The target was the divalent-cation tolerance protein CutA: MFSIIYITAGDMEEARNIGRKLIEERLAACVNIFPITSIFRWKDNIDESNEFGILVKTKTDRIKEIEKRVKQLHSYEVPCVISFKLGEGSADYLKWIEESVE

The starting nanobody, numbered sequentially along its chain, was: QVQLVESGGGMVQPGGSLRLSCAASGFTFDEHNMSWVRRAPGKGPEWVSTIKPGGDITSYAESVEGRFTISRDNAKNTLYLQMNSLKPEDTALYYCAKGPKGPGPPGYEYWGQGTQVTVSS

In silico complex, binder last:
């Protein structure tokens, strides 16, 4: 079974560090990093910040270890680390994910 | 209430070293992530390094990994950044930052005044 993990970070260099560590440690096959605008409530105001989204392509049974690792790496004390399961996908790509993750 | 005071910056030649310090007060220092962030001339803030409350887990931007070492002394409420093999690209105002808990303005809950590091021949 395969999953996508969505992580957000406030800085591109931090997002790159998190992504690189997950790949180097073979917890994930691939990460995609993209700029986002986050809108949220903060102390009774609605605030906005420019952040970075990180999509992590991995096996479902790695989610808990990735969450732990991201919490260790992240400057946020309570980072966004959420996941959803993949449905169908191209067989060759899913096989590549399987072979890339330990 | 929360105060962060950076020191230890200065002018140094390429290849040199500096050690930055950050004195923290007004919060329970040993319960929070601490980070170094830098702002080069004409640029926005750039994350440099983060250290977990226990001091045993650290992370670094790719551009500084292997050259910079973050550390903390929880008994003295002090954060450190040892900077070795300095390059002109490291020239920036370096800030000590507490937290943040999550996304919030400006993304780090509290900043110090910064300490200037200038690397030039």
């Amino acid at each position: 079974m395969f999953s996508i993990i969505y992580i957000t970070a406030g800085d591109m260099e931090e997002a790159r560090n998190i992504g690189r560590k997950l790949i180097e440690e073979r917890l994930a096959a691939c990460v995609n990093i993209f700029p986002i605008t986050s809108i949220f409530r903060w102390k009774d105001n609605i605030d906005e910040s420019n952040e970075f989204g990180i999509l992590v392509k991995t096996k479902t049974d790695r989610i808990k270890e990735i969450e732990k690792r991201v919490k260790q790496l992240h400057s946020y004390e309570v980072p966004c680390v959420i996941s959803f399961k993949l449905g169908e996908g191209s067989a060759d790509y899913l096989k590549w994910i399987e072979e890339s993750v330990e | 209430q929360v105060q962060l005071v950076e020191s230890g910056g200065g002018m140094v030649q390429p290849g040199g070293s500096l050690r930055l310090s950050c004195a923290a007060s007004g919060f329970t220092f040993d319960e929070h992530n601490m980070s170094w962030v830098r702002r080069a001339p004409g640029k926005g803030p750039e994350w440099v390094s983060t250290i977990k409350p226990g001091g045993d887990i650290t992370s670094y931007a790719e551009s500084v990994e292997g050259r910079f070492t973050i550390s903390r002394d929880n008994a003295k409420n002090t954060l450190y950044l040892q900077m070795n093999s300095l390059k002109p690209e490291d020239t920036a105002l370096y800030y000590c930052a507490k937290g943040p808990k999550g996304p919030g303005p400006p993304g780090y809950e509290y900043w110090g005044q910064g300490t200037q590091v200038t690397v030039s021949s």

All structures, and all verdicts on whether a swap helped, hurt or left binding unchanged, were computed rather than measured.

The binder variant Lys52Val/Gly99Asn ranked far lower than the starting sequence. Lys52 in CDR2 had only grazed the target's Gln72, as Gly99 in CDR3 had its Ser75 and Glu77. The variant could not be placed reliably, and such faint contacts did not explain the drop.

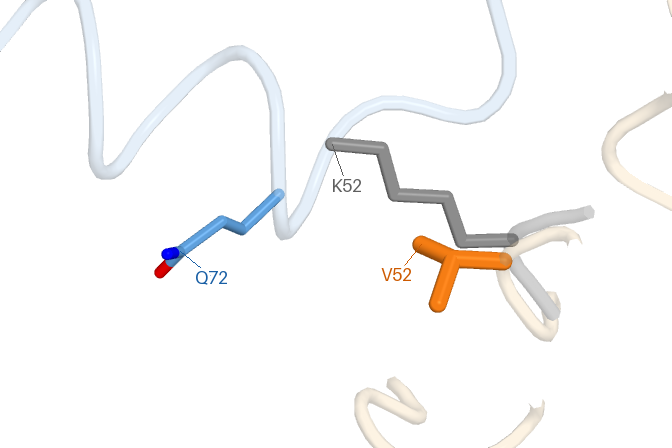
Lys52Val beside target Gln72, with the old side chain in gray, the new one in orange and the target in blue. In every panel, a dashed line is a polar contact in that particular model; the discussion ignores those that don't recur across predictions.

Gly99Glu/Pro103Asn also ranked far lower, with no dependable pose. Pro103 in CDR3 had rested on the target's Tyr76. Losing that ring contact or bringing an acid near target Glu77 could each have been costly.

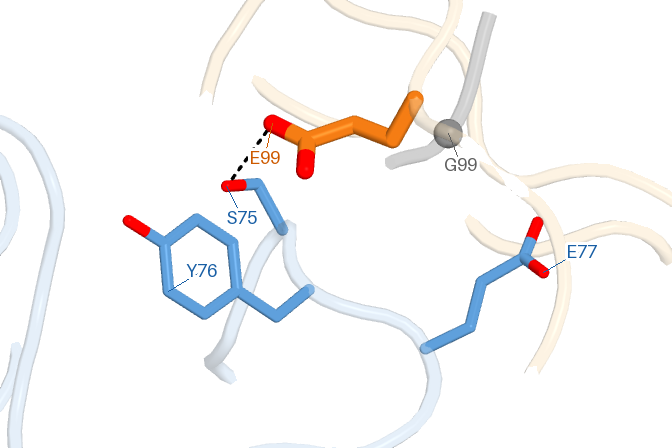
Gly99Glu with target Ser75, Tyr76 and Glu77.

Ser35Tyr/Pro100Tyr lowered the ranking. In CDR1, Tyr35 turned a marginal contact with target Ser75 into packing and a hydrogen bond to its backbone. In CDR3, Tyr100 lay against target Trp42, giving up the proline's contact with Tyr76 and main-chain bond to Glu77. Those losses may have outweighed the gains.

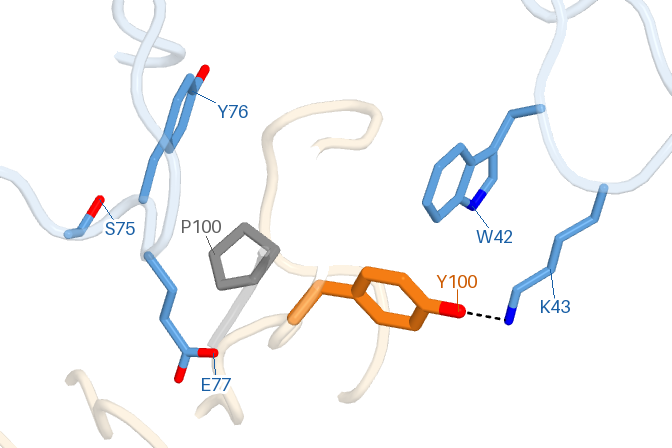
Pro100Tyr with target Trp42, Tyr76 and Glu77.

Gly99Ala/Pro106Lys ranked higher and became the parent sequence. Ala99 met the target's Tyr76, which glycine had not. Further along CDR3, where Pro106 had lacked a steady partner, lysine lay against target Phe40 and Trp42 and formed a salt bridge with Asp47, although binder Pro105 left Trp42. Lysine's hydrocarbon stem and charged tip suit aromatic rings beside an acid, but either swap could have supplied the gain.

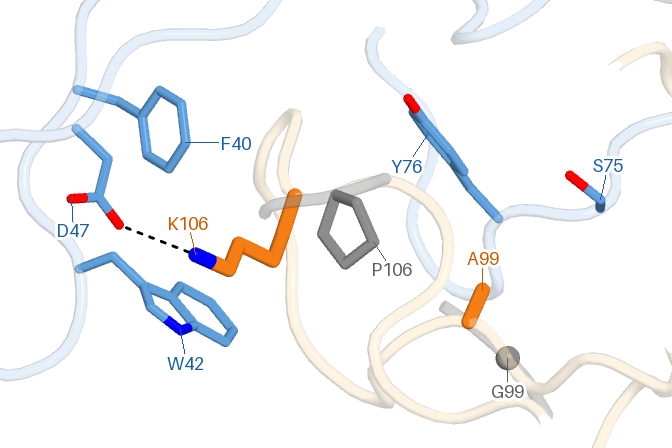
Pro106Lys and Gly99Ala near target Phe40, Trp42, Asp47 and Tyr76, with the old binder laid onto the new pose.

Thr50Tyr/Lys101His ranked far lower than this parent and yielded no trustworthy complex. Thr50 in CDR2 had sat against target Ser75, while Lys101 in CDR3 only skimmed Glu77 and Val78. A tyrosine may have been too large for the threonine's space.

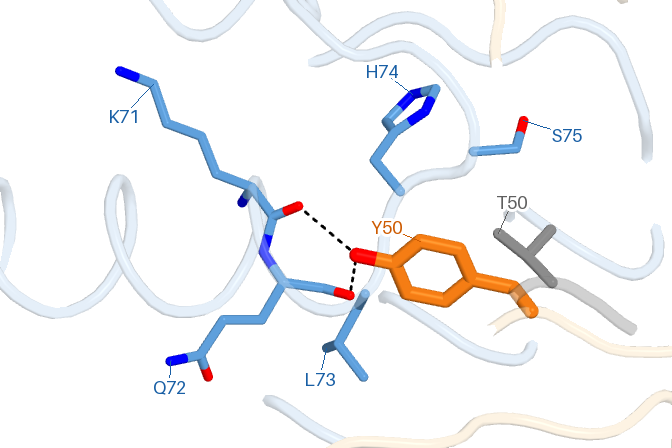
Thr50Tyr with target residues Lys71 through Ser75.

Pro100Leu/Pro103Gly left the ranking about level and was not kept. Leucine preserved the contact with target Trp42 that Pro100 made in this parent, while glycine gave up most of Pro103's contact with target Val78. Neither proline appeared indispensable.

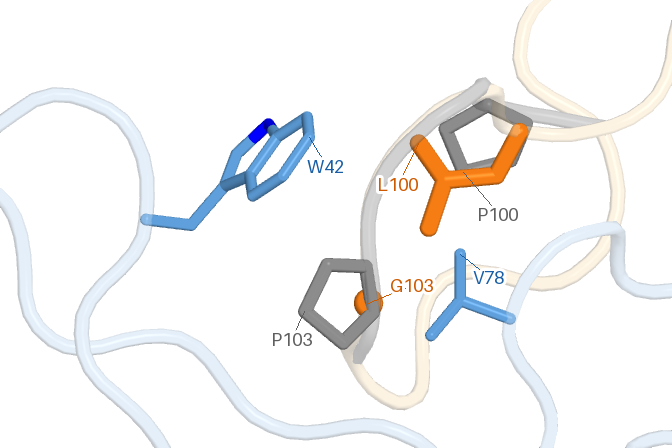
Pro100Leu and Pro103Gly with target Trp42 and Val78.

With Glu31Ile/Tyr108Arg, the design ranked lower. Position 31 in CDR1 stayed at the fringe of target Glu77. Tyr108 in CDR3 had both packed against and hydrogen-bonded to target Ser75, whereas arginine found no lasting partner, and binder Lys106 slipped off target Phe40. These losses probably mattered more than the contacts binder Ala99 and Pro100 gained along target Ser75 to Glu77.

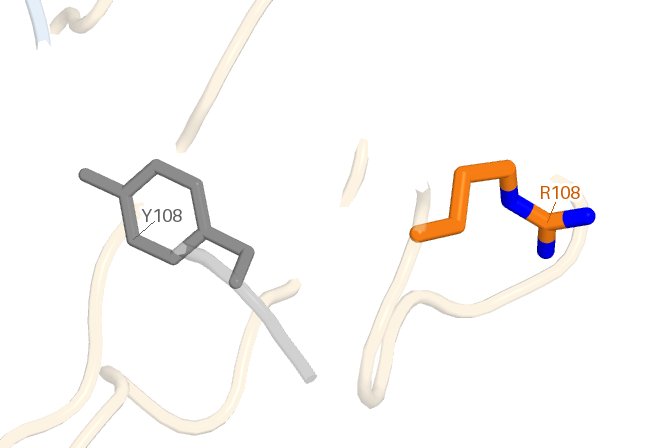
Tyr108Arg, with the old binder laid onto the new pose and no target residue near enough to draw.

Ser59Leu/Gly102Ser ranked far lower. Ser59 in CDR2 had hydrogen-bonded to the backbone of target Leu73; leucine touched Leu73 and His74 but had no hydroxyl to offer. In the framework, Trp47 lost target Asn17 and Ala61 gained target Glu13. Position 102 in CDR3 hardly reached target Val78 either way, making the lost bond a plausible cause, though the loop may also have needed glycine's flexibility.

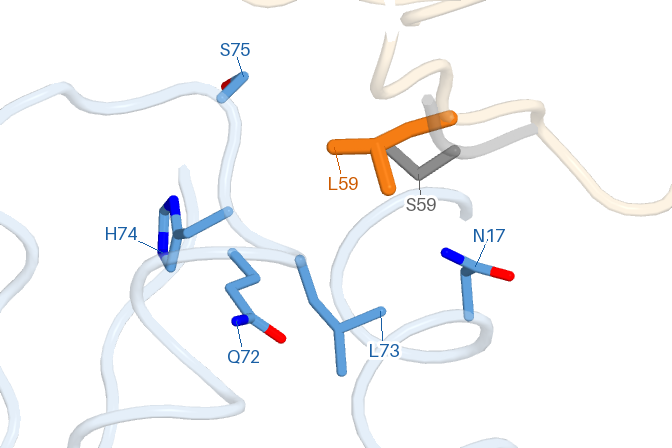
Ser59Leu with target Asn17, Leu73 and His74.

The triple swap Ser35Thr/Thr50Asn/Ser59Tyr likewise ranked far lower, and its pose was uncertain. Ser35 had brushed target Ser75, Thr50 had pressed against it, and Ser59 had bonded to the target's Leu73 backbone. Bulk at 59 was again a suspect, but the effects could not be separated.

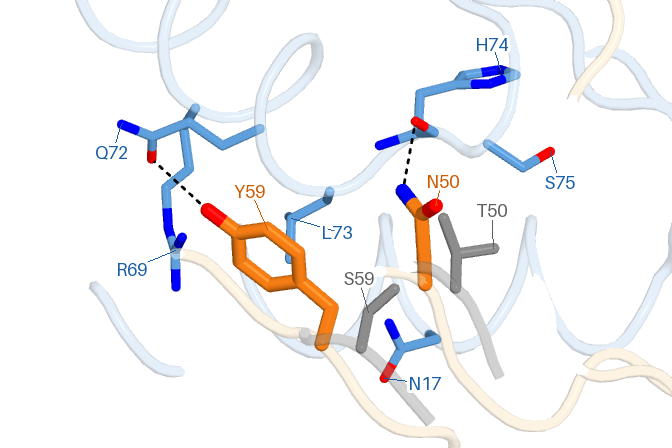
Ser59Tyr and Thr50Asn with target Leu73, His74 and Ser75.

Ile57Tyr/Pro103Val ranked higher, and both swaps entered the parent sequence. Tyr57 in CDR2 retained isoleucine's packing against target Gln72 and added a hydrogen bond, a natural fit for a polar amide. Val103 covered target Val78 as proline had, and Asn33 in CDR1 gained a bond to the target's Tyr76 backbone. The added bonds offered the simplest explanation, although neither swap was tried alone.

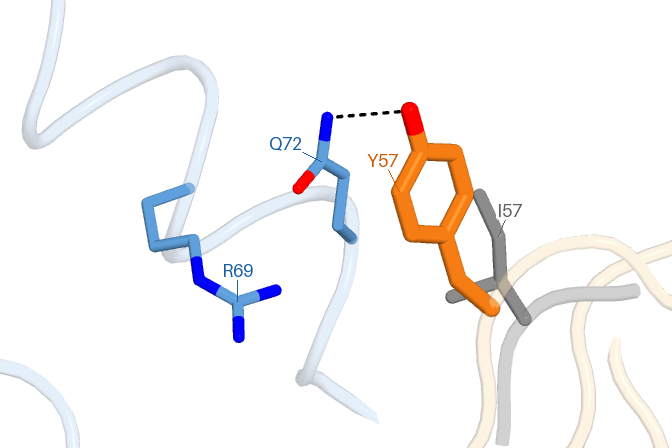
Ile57Tyr with target Arg69 and Gln72.

Tyr57Thr/Pro100Lys ranked far lower than the updated parent. The shorter threonine still touched target Gln72 but made no hydrogen bond, while Lys100 stayed on target Trp42. Binder Asn33 lost its bond to target Tyr76, and binder Glu109 its salt bridge with target Lys43. A new bond from the binder's Pro105 backbone to Tyr76 apparently did not compensate.

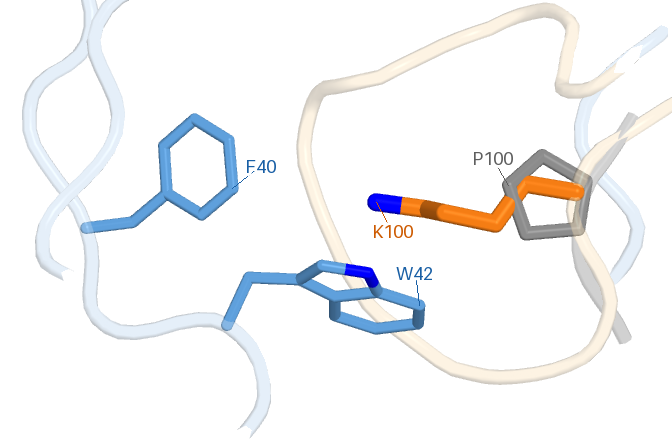
Pro100Lys with target Phe40 and Trp42.

Ser59Phe/Gly104Asn/Pro105Ala ranked far lower too, without a credible pose. Phenylalanine removed the hydroxyl facing target Leu73. In CDR3, Gly104 had lain at the edge of target Trp42 and Tyr76, while Pro105 had leaned on target Ser38 and Phe40 and bonded through its backbone to Ser49. Crowding at 59 or a reshaped loop could have been responsible.

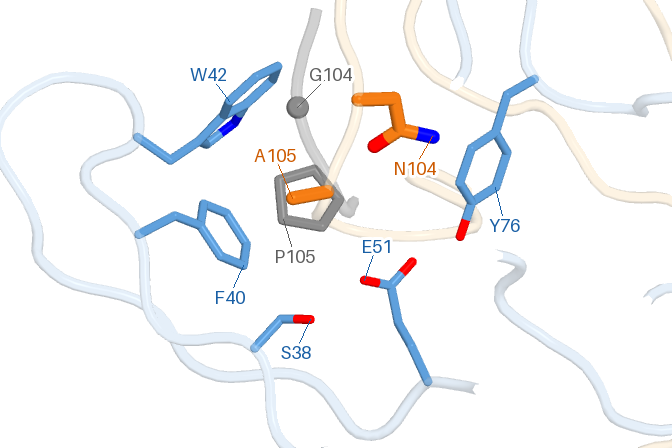
Pro105Ala and Gly104Asn with target Ser38, Phe40, Trp42 and Tyr76.

Tyr57Ile/Lys106Pro, which restored two starting residues, ranked lower. Isoleucine forfeited the hydrogen bond to target Gln72. Pro106 kept target Phe40 but exchanged Trp42 and the Asp47 salt bridge for packing against Ser49 and Glu51. Nearby, binder Ala99 and Gly107 engaged target Tyr76 and Pro105 replaced Pro100 on target Trp42, while the binder's Asn33 and Glu109 lost their links to Tyr76 and Lys43.

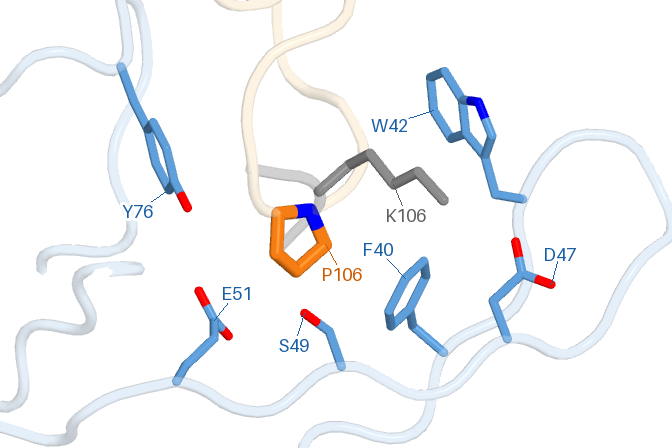
Lys106Pro with target Phe40, Trp42, Asp47, Ser49 and Glu51.

Pro100Ala/Lys101Ser/Lys106Pro ranked higher and became the parent sequence. Ala100 left target Trp42 and, like position 101 before and after, only grazed target Glu77. Pro106 again traded its predecessor's salt bridge for a seat on target Phe40, Ser49 and Glu51. Binder Pro105 reached Trp42, and target Tyr76 gained packing from Ala99 and a hydrogen bond from the Gly107 backbone. Much the same rearrangement had occurred in the preceding variant, suggesting that keeping Tyr57, shrinking 100 and 101, or both made the difference.

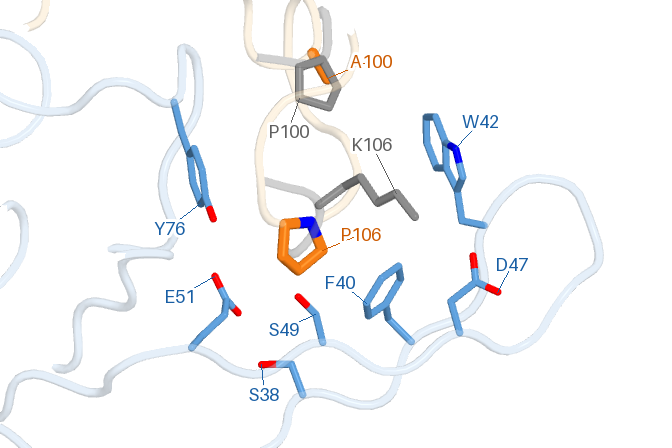
Lys106Pro and Pro100Ala with target Phe40, Trp42, Ser49, Glu51 and Tyr76.

His32Asn/Tyr57Glu moved the design lower. His32 in CDR1 had hydrogen-bonded to and packed against target Glu77; asparagine scarcely reached it, and neighboring Asn33 lost its hold there too. Glu57 preserved both kinds of contact with target Gln72, so the loosening around Glu77 seemed the likelier cause.

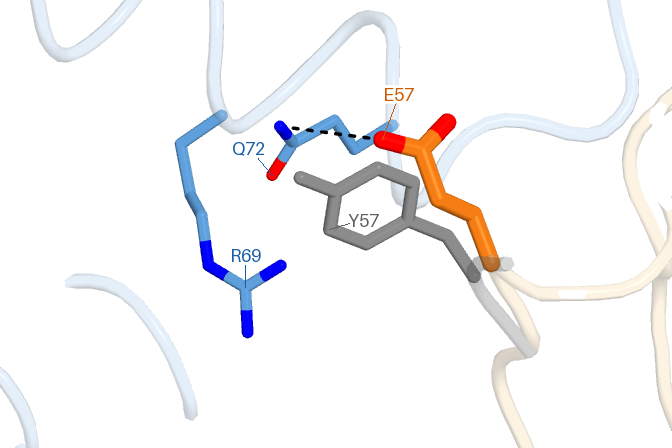
Tyr57Glu with target Arg69 and Gln72.

Val103Pro/Pro106Lys ranked about even with the parent, which was retained. Either residue at 103 covered target Val78. Lys106 recovered target Trp42 and Asp47 in place of Ser49 and Glu51. Among other shifts, binder Ala100 replaced Pro105 on Trp42, Asn33 regained its bond to target Tyr76, and Gly102 lost one to target Glu77. The exchanges appeared to balance.

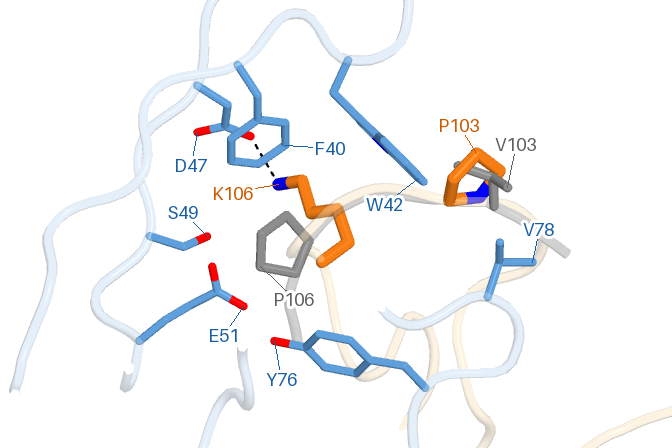
Pro106Lys and Val103Pro with target Phe40, Trp42, Asp47 and Val78.

Glu31Arg/Ala100Arg ranked lower. Position 31 remained peripheral to target Glu77, while Arg100, unlike alanine, reached target Phe40 and Trp42 and paired with Asp47. However, binder Gly102 lost its backbone bond to Glu77 and Pro105 came off Phe40, so the long side chain may have won its contacts at the loop's expense.

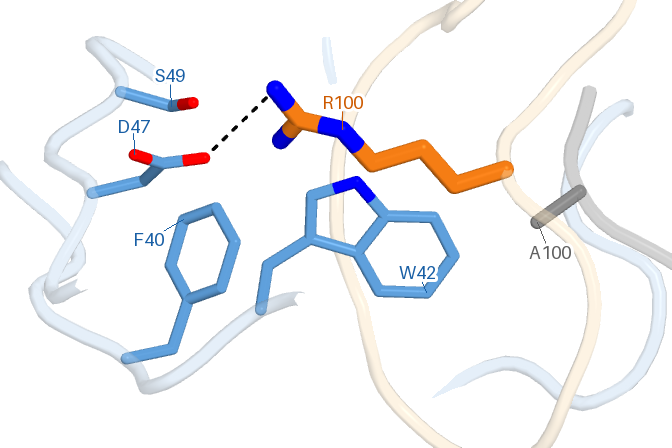
Ala100Arg with target Phe40, Trp42, Asp47 and Ser49.

The best design overall carried Ile57Tyr/Gly99Ala/Pro100Ala/Lys101Ser/Pro103Val and ranked far higher than the start, with a confidently predicted interface. Its sequence was: QVQLVESGGGMVQPGGSLRLSCAASGFTFDEHNMSWVRRAPGKGPEWVSTIKPGGDYTSYAESVEGRFTISRDNAKNTLYLQMNSLKPEDTALYYCAKAASGVGPPGYEYWGQGTQVTVSS

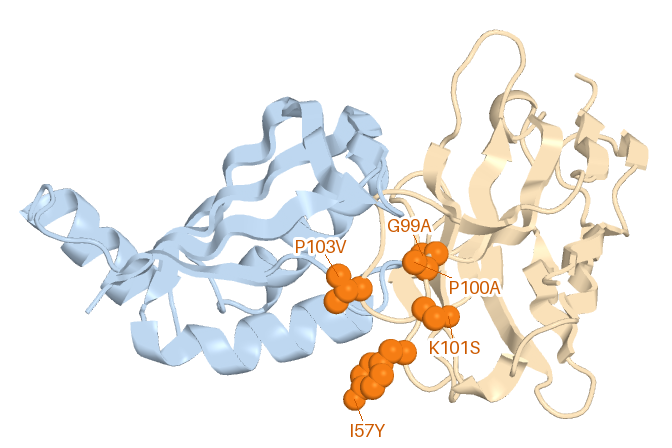
The final complex, with the target in pale blue, the binder in pale orange and side chains that differ from the start as orange spheres.

The predictions favored a binder that lined the target's Lys71 to Val78 stretch with hydrogen-bonding groups: His32 and Asn33 at Glu77, Lys52 and Asn33 along the backbone, Tyr57 at Gln72, and a small hydroxyl at 59 for the Leu73 backbone. Binder Thr50 and Tyr108 packed against target Ser75. In the framework, Trp47 lay across target Asp11, Glu13, Glu14 and Asn17, Glu62 paired with target Arg16 and Arg20, and Glu65 with Lys21, though these binder positions were never varied.

In CDR3, the models favored mostly compact residues: alanine at 99 against target Tyr76, small side chains at 100 and 101, valine or proline at 103 on target Val78, and Pro105 with proline or lysine at 106 over the target's Phe40 and Trp42 patch. They disfavored variants with bulky residues at 59, larger polar ones at 99, positive charge or tyrosine at 100, or replacements of His32, Thr50, Tyr57 or Tyr108. Because swaps always came in groups, each preference remained an inference, and an extra salt bridge did not guarantee better predicted binding.